The target is a eukaryotic RidA family protein: MSGTVLHRKSGLVFISGQTAADEDGITAQTERVLQKVDERLAAAGTDKSHILQAQIWLKDIERDFKAMNGVWVQWVDQDNKPARATTEAPMANGKILVEIMVVASAKETP

The starting binder is a nanobody: EVQVVESGGGLVQPGGSLRLSCAASGFTLDSDTVNIGWYRQAPGNQHERVAIIYIDGATIYPDSVKGRFTISRDNAKNTGYLQMNSLKSEDTAVYYCATREILSEDDFDDYWGQGTQVTVSS

Predicted structure:
Amino acid sequence: MSGTVLHRKSGLVFISGQTAADEDGITAQTERVLQKVDERLAAAGTDKSHILQAQIWLKDIERDFKAMNGVWVQWVDQDNKPARATTEAPMANGKILVEIMVVASAKETP
Amino acid sequence: EVQVVESGGGLVQPGGSLRLSCAASGFTLDSDTVNIGWYRQAPGNQHERVAIIYIDGATIYPDSVKGRFTISRDNAKNTGYLQMNSLKSEDTAVYYCATREILSEDDFDDYWGQGTQVTVSS
């Protein structure tokens, strides 16, 4: 899985920042981004209950923070909320409104 | 008491329509702070989200119901709705309204209804 790193000594899983520039609007992009995060966590043998840290970048934080957060709060594991920071940044592609990168713990090995 | 209560379920023939209602009491279905979702569960299956309307008004549907189901809300009646058209036998399930009120960046309250049965059979 490109952009996913399991560090076996620490038991940490690093997921590259996810974007969804092909979706129209902040809500659809955030939904798809979080779906991609779920997929990559599952491929690494873990899930969103094991996320330790999340970094969120928004193209326009004043415009989009509330809507992005509405999707995030709907998605997040309410018993296992990660440490989160959200900031504004220029994006690599003009269509990208949101990018999310997470670090998670691995589950115990087989 | 804070709660949401579903209504409008029943028995309907294939191709028929139903409108489900989700009436909130004890809190306000505020379009700026409350997401409203509809979920369904058939016996032996996990919950499947069939519609959500977000605080920005955006709606999302899975492919299985897209074009047939429409979620909406009426703030004056403190009620959310799910219009279900062109119903199929595979739509048979208990349907739940679930609301998530966003209180802050990390804080929210969830309210789930007890469910309403929808049965589609000839």
């Amino acid at each position: 899985m490109s952009g996913t790193v399991l560090h076996r000594k620490s038991g940490l899983v690093f997921i590259s920042g996810q974007t969804a520039a092909d979706e129209d609007g902040i809500t659809a992009q955030t939904e798809r981004v979080l779906q991609k995060v779920d997929e990559r966590l599952a491929a690494a043998g873990t899930d969103k209950s094991h996320i330790l840290q999340a970094q969120i970048w928004l193209k326009d934080i004043e415009r989009d923070f509330k809507a992005m957060n509405g999707v995030w709060v709907q998605w997040v594991d309410q018993d296992n909320k990660p440490a989160r920071a959200t900031t504004e940044a220029p994006m690599a592609n003009g269509k990208i409104l949101v990018e999310i990168m997470v670090v998670a713990s691995a589950k115990e090995t087989p | 008491e804070v709660q949401v209560v579903e209504s409008g379920g029943g028995l309907v023939q294939p191709g028929g329509s139903l409108r489900l209602s989700c009436a909130a009491s004890g809190f306000t279905l505020d379009s700026d702070t409350v997401n409203i979702g509809w979920y369904r569960q058939a016996p032996g299956n996990q919950h499947e989200r069939v519609a959500i309307i977000y605080i920005d008004g955006a709606t999302i549907y899975p492919d299985s119901v897209k074009g047939r189901f429409t979620i909406s809300r009426d703030n004056a009646k403190n009620t959310g709705y799910l219009q279900m058209n062109s119903l199929k036998s595979e739509d048979t399930a208990v349907y739940y309204c679930a609301t998530r009120e966003i209180l802050s960046e990390d804080d929210f309250d969830d309210y789930w209804g007890q469910g309403t049965q929808v049965t589609v059979s000839s």

The site is mostly helical, spanning target residues Ile26 to Glu31 and Phe65 to Gln74, with Gln78, Lys81 and Arg84 alongside. The binder's CDR1 meets target Lys66, Gly70 and Gln74, CDR2 covers Thr27 and Glu31, and CDR3 surrounds Val73. Numbering is sequential along each chain, with no antibody scheme.

None of these binders has been made or tested, so all structures and binding effects are predictions. Each variant makes swaps in the reference, the best binder so far.

Does R100M with I102L and E105K weaken or strengthen the association? Binder Arg100 hydrogen-bonds to the backbone of target Val73 and Gln74, Ile102 touches Gly70 and Val73, and Glu105 forms a salt bridge with Arg84. It is predicted to do neither, and the reference stays. Met100 and Leu102 preserve the packing, but the arginine's bonds vanish and Lys105 puts a like charge near target Arg84. Those polar contacts may be dispensable, or the swaps may offset one another.

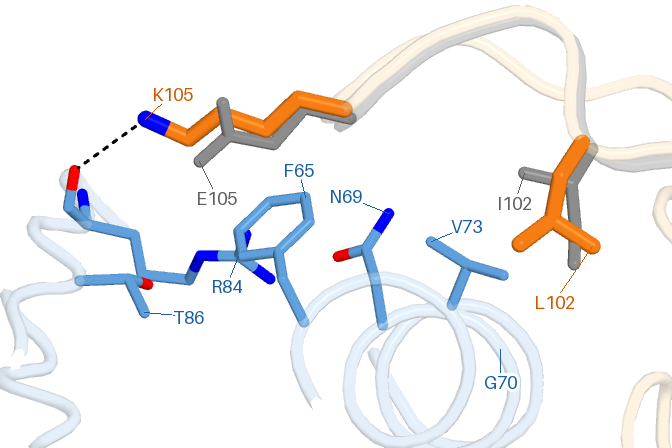
E105K and I102L near target Val73 and Arg84, with old side chains gray, new ones orange and target residues blue. Each close-up shows one of several predicted models, with close polar atoms joined by dashes; a bond that most other predictions lack is treated as absent in the text.

What do R100F and F108A mean for binding? Binder Arg100 holds target Val73 and Gln74, while Phe108 lies against Val73, Gln78 and Lys81. Predicted binding is enhanced, and this becomes the reference. Phe100 rests on target Gln74, and Ala108 touches Val73 while its backbone bonds to Gln78. Binder Asp32 and Asp107 gain salt bridges to target Lys66 and Lys81, perhaps because the binder settles differently.

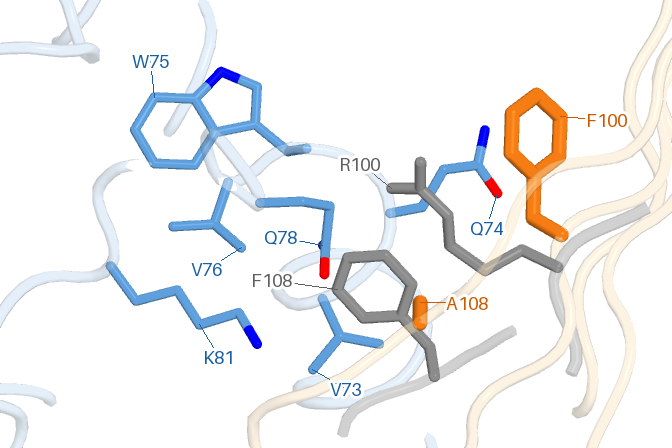
F108A and R100F beside target Val73, Gln74, Gln78 and Lys81.

Would Y54L strengthen the grip? Binder Tyr54 lies against target Thr27, Glu31 and Val71 and hydrogen-bonds to Glu31. No, the predicted grip is far weaker, and the binder cannot be placed reliably. Leucine has neither the ring nor the hydroxyl, and either could matter.

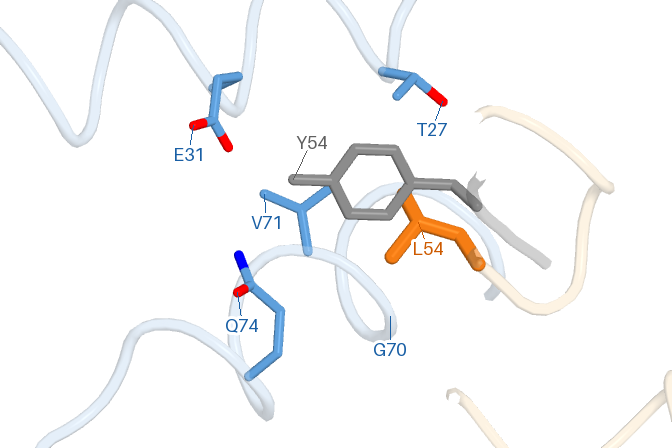
Y54L among target Thr27, Glu31 and Val71.

Should I expect F100T to leave binding intact or change it? Binder Phe100 rests on target Gln74. Expect a change for the better, making this the reference. Thr100 both touches and hydrogen-bonds to that glutamine, and binder Ile52 and Tyr54 close in on it too. These gains may outweigh contacts lost at target Gly70 and Lys81.

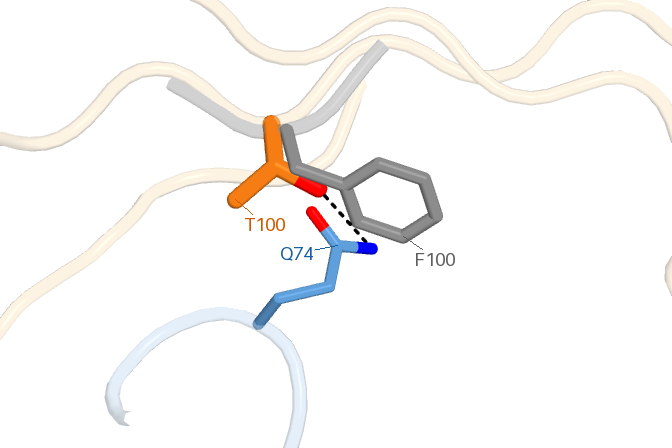
F100T next to target Gln74.

Is A108F a help, a hindrance or neither? Binder Ala108 touches target Val73 and bonds through its backbone to Gln78. It is a predicted hindrance. The ring reaches target Val73, Val76, Gln78 and Lys81, but binder positions 106 and 108 lose their backbone bonds to Gln78. Bulk here probably displaces the loop.

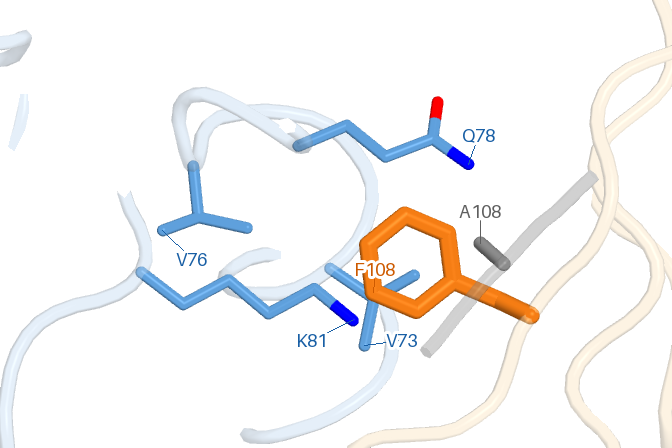
A108F with target Val73, Val76, Gln78 and Lys81.

Does Y54R with D107G weaken or strengthen the association? Binder Tyr54 spans target Thr27, Glu31, Gly70, Val71 and Gln74, and Asp107 pairs with Lys81. It greatly weakens the computed association, leaving no trustworthy arrangement. Losing the tyrosine is a plausible cause, though the glycine also removes a charge and may loosen CDR3.

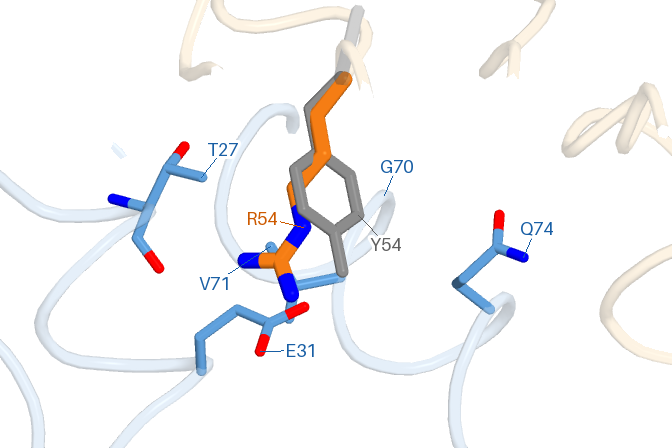
Y54R laid onto the earlier design's pose, near target Thr27, Glu31 and Val71.

What is the consequence of T100F, E101L and D106W together? Binder Thr100 bonds to target Gln74, Glu101 has no lasting contact, and Asp106 touches Lys81 and bonds through its backbone to Gln78. Modelled binding is enhanced, and all three swaps enter the reference. Phe100 leans on target Gln74, Leu101 finds no steady partner, and Trp106 only grazes Val73, Gln78 and Lys81. Binder Ile102 regains target Gly70 while CDR2 loses some packing, so the contacts do not readily explain the gain.

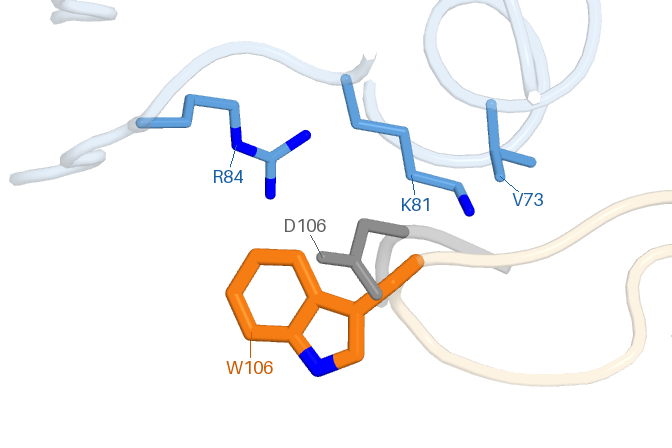
D106W near target Val73, Lys81 and Arg84.

Would I52H, I60L and W106L tighten the grip? Binder Ile52 skims target Glu31 and Gln74, Ile60 rests on Glu31, and Trp106 brushes the Lys81 area. No, the predicted grip is much weaker. His52 gains a hydrogen bond to target Gln74, and the leucines keep roughly the old contacts, which leaves the drop unexplained.

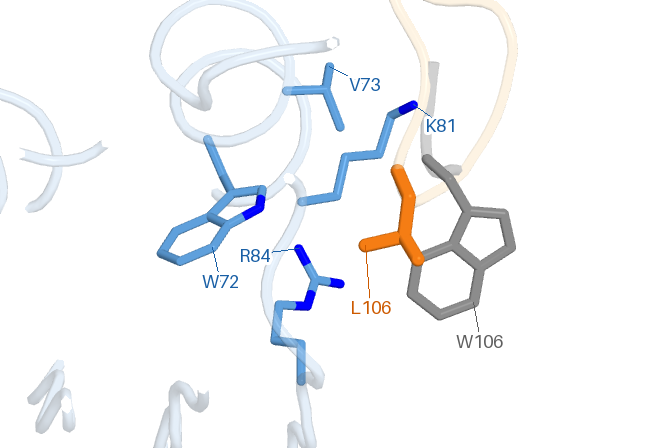
W106L near target Trp72, Val73, Lys81 and Arg84.

Should S104M with A108L leave binding intact? Binder Ser104 lightly meets target Asn69 and Val73, and Ala108 contacts Val73 and Gln78. Expect a change for the worse. Met104 makes no stable contact, while Leu108 adds target Gln74 and keeps the Gln78 bond. Binder Glu105 loses target Phe65, suggesting that the added bulk shifts CDR3.

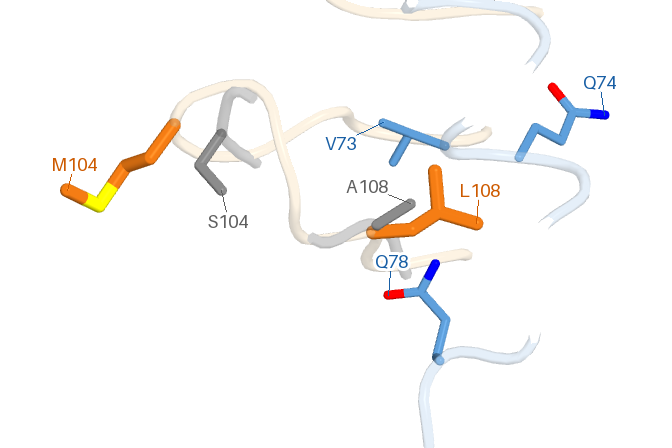
A108L and S104M with target Val73, Gln74 and Gln78.

What is the verdict on I60K? Binder Ile60 sits against target Glu31. It is a large hindrance to predicted binding, although Lys60 keeps that contact and adds a salt bridge. Binder Arg49 already pairs with this glutamate, so another positive charge may not repay the cost of shedding water.

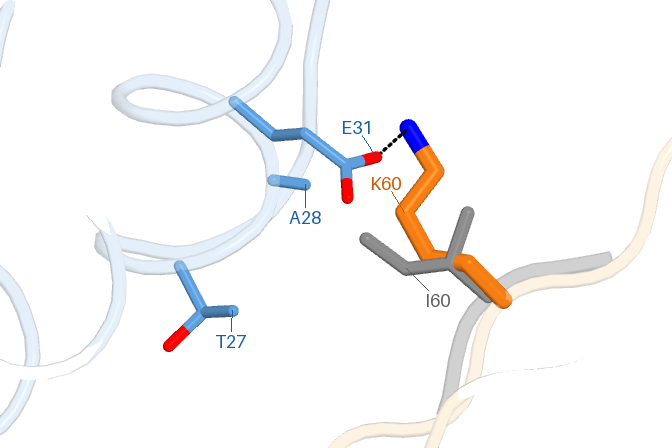
I60K beside target Thr27, Ala28 and Glu31.

Does W106D weaken or strengthen the association? Binder Trp106 makes only glancing contact with target Val73, Gln78 and Lys81. It weakens the predicted association, even though Asp106 bonds through its backbone to target Lys81. This single swap suggests that tryptophan, or the removal of a negative charge, contributes to the earlier gain.

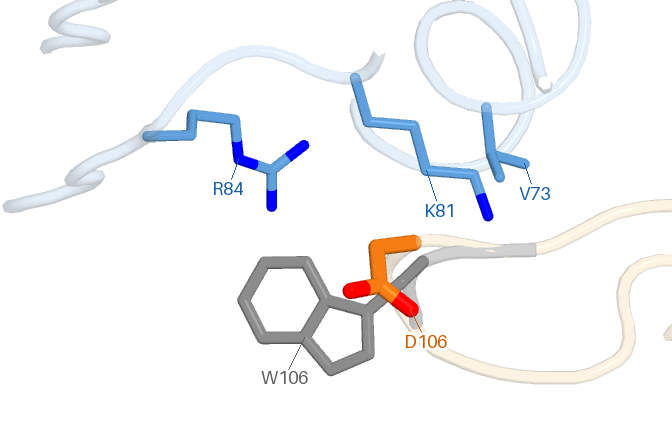
W106D near target Val73, Lys81 and Arg84.

What does F100R do to binding? Binder Phe100 lies on target Gln74. Computed binding is sharply reduced, with no dependable placement. The starting arginine may be costly to bury because of its charge.

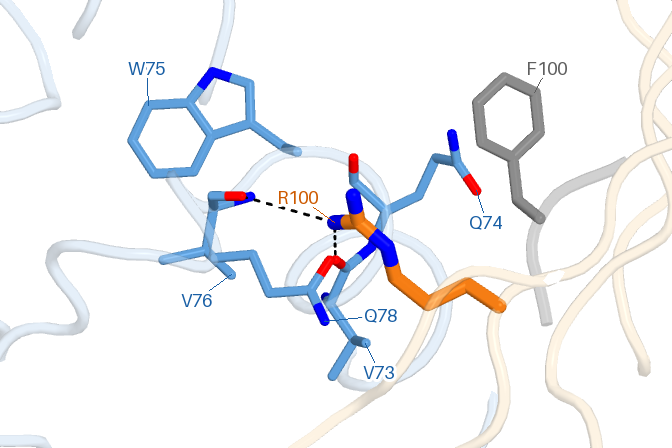
F100R with target Val73, Gln74 and Gln78.

Would F100R with A108F strengthen the grip? Binder Phe100 covers target Gln74, and Ala108 meets Val73 and Gln78. No, the predicted grip is far weaker, and no convincing complex emerges. Restoring its original phenylalanine partner does not appear to rescue the arginine.

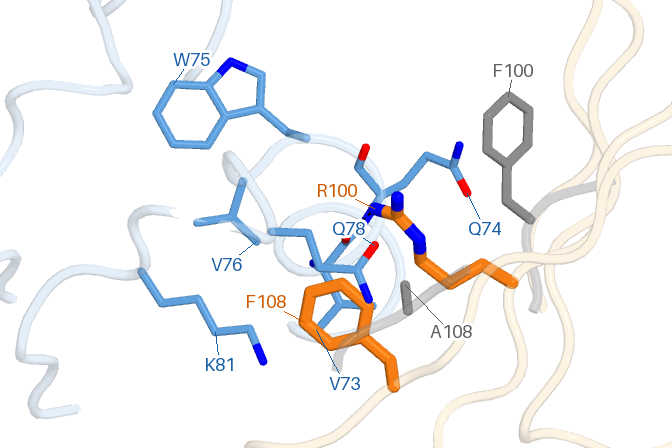
A108F and F100R around target Val73, Gln74 and Lys81.

Should I expect I60F, F100R and A108F to change binding? Binder Ile60 touches target Glu31, Phe100 touches Gln74, and Ala108 meets Val73 and Gln78. Expect a large change for the worse. Phe60 spreads over target Thr27, Ala28 and Glu31, and Arg100 and Phe108 recover their starting contacts, but backbone bonds to target Asn69 and Gln78 disappear. Broader contact may not compensate for a less well seated CDR3.

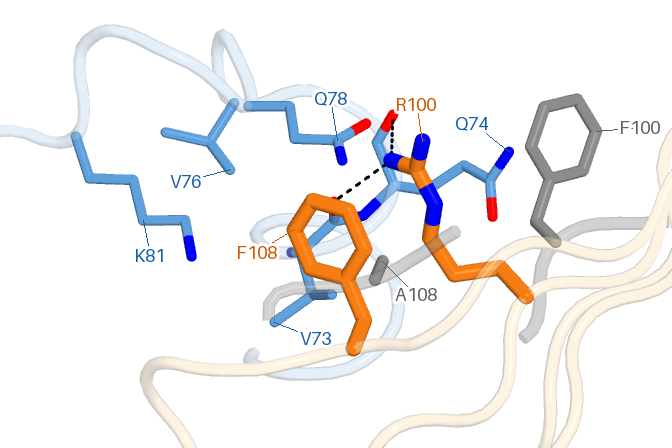
A108F and F100R beside target Val73, Gln74 and Gln78.

Are I55P, F100A and D107N a help, a hindrance or neither? Binder Ile55 touches target Lys66 and Gly70, Phe100 meets Gln74, and Asp107 pairs with Lys81. Together they are a severe predicted hindrance, and the binder's position becomes uncertain. Proline could distort CDR2, alanine offers less surface, and asparagine cannot form a salt bridge, so any could be responsible.

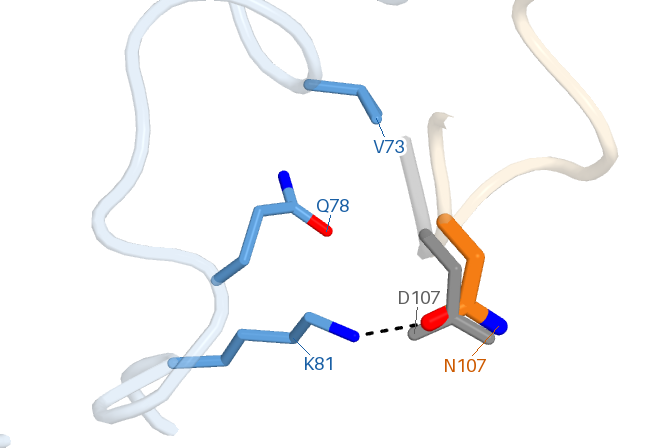
D107N near target Val73, Gln78 and Lys81.

Does F100S weaken or strengthen the association? The binder's Phe100 ring presses against target Gln74. It greatly weakens the modelled association. Ser100 hydrogen-bonds to that glutamine without packing against it, and binder Ala108 loses its bond to target Gln78. Threonine, in an earlier reference, both bonds and packs, which suggests that nonpolar contact matters here.

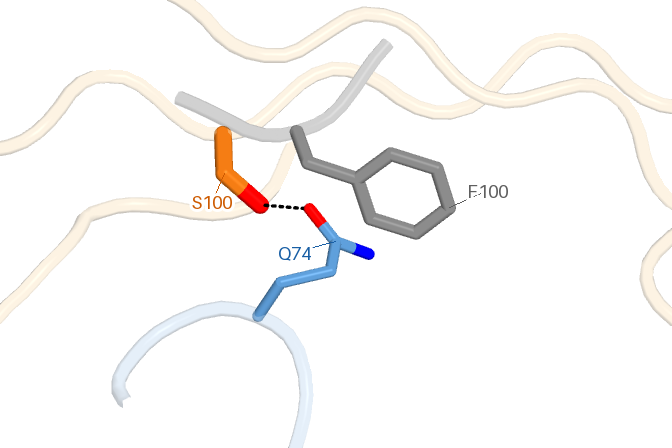
F100S next to target Gln74.

What follows for binding from I55F with I102W? Binder Ile55 and Ile102 share target Gly70 and reach Lys66 and Val73, respectively. Predicted binding is greatly reduced, without a credible docked structure. One or both rings may be too large to sit so close to the helix.

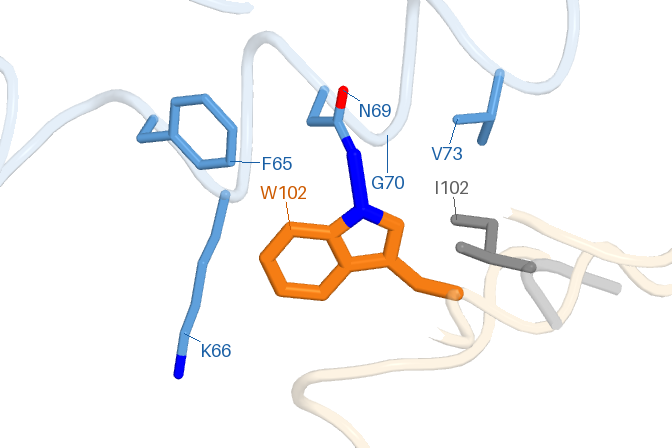
I102W among target Phe65, Asn69, Gly70 and Val73.

Would D56I, F100G and S104G improve the grip? Binder Asp56 bonds to target Thr27 and touches Ala67, Phe100 covers Gln74, and Ser104 skims Asn69 and Val73. No, the computed grip is much weaker, and the placement is unresolved. Losing the polar group, losing the ring and making CDR3 more flexible could each contribute.

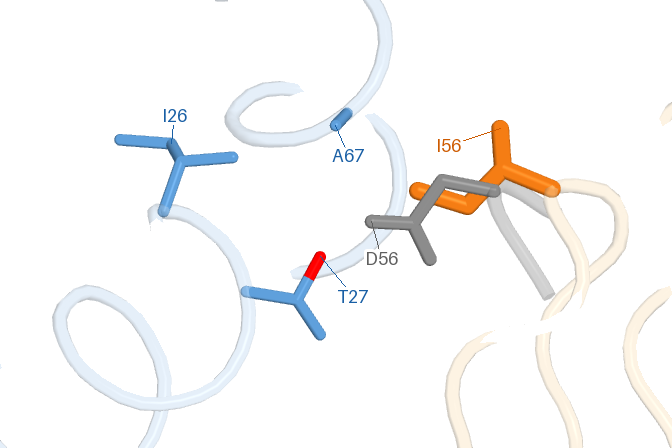
D56I laid onto the earlier design's pose, by target Ile26, Thr27 and Ala67.

Should I102S leave binding intact or change it? Binder Ile102 lies across target Gly70 and Val73. Expect it to become far worse. Ser102 bonds to target Asn69 instead, while binder Asp32 loses its salt bridge to Lys66 and Asn35 its bond to Gln74. A small polar side chain probably cannot replace the cover over this nonpolar patch.

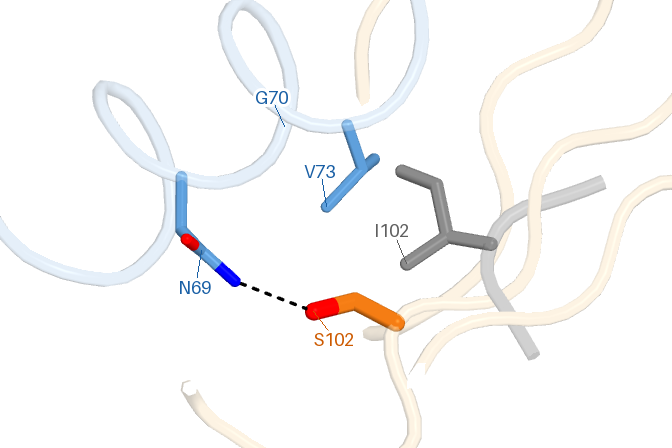
I102S with target Asn69, Gly70 and Val73.

The best design overall carries R100F, E101L, D106W and F108A: EVQVVESGGGLVQPGGSLRLSCAASGFTLDSDTVNIGWYRQAPGNQHERVAIIYIDGATIYPDSVKGRFTISRDNAKNTGYLQMNSLKSEDTAVYYCATFLILSEWDADDYWGQGTQVTVSS

It is predicted to bind far better than the start, with moderate confidence in the modelled interface.

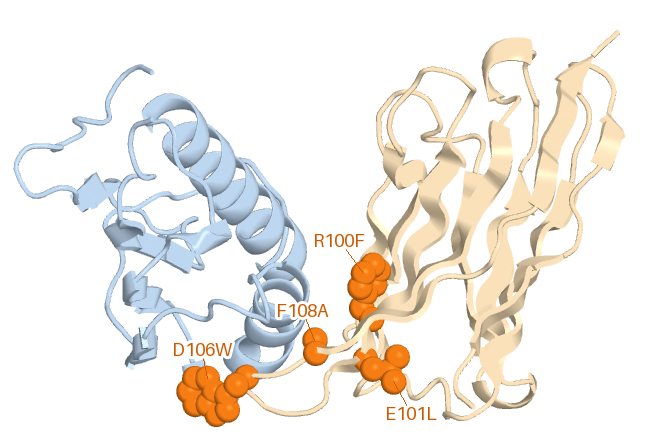
The final complex, with the target pale blue, the binder pale orange and side chains that differ from the start as orange spheres.

What does this target want from a binder? In CDR2, the predictions favor Tyr54 against target Thr27, Glu31 and Val71, with nonpolar Ile60 alongside. In CDR3, they favor aliphatic Ile102 over target Gly70 and Val73, an uncharged residue at 100 that lies against Gln74, such as phenylalanine or threonine, and a small Ala108 whose backbone reaches Gln78. Tryptophan is preferred to aspartate at 106, for unclear reasons. Binder Asp32, Arg49 and Asp107 complement target Lys66, Glu31 and Lys81, although no variant isolates their value or that of binder Ile55 and Asp56.

The predictions argue against replacing binder Tyr54, and against lysine at 60, arginine at 100, serine at 100 or 102, and bulk at 108. On this surface, a new hydrogen bond or salt bridge is no assurance of better predicted binding, especially when it costs close nonpolar contact.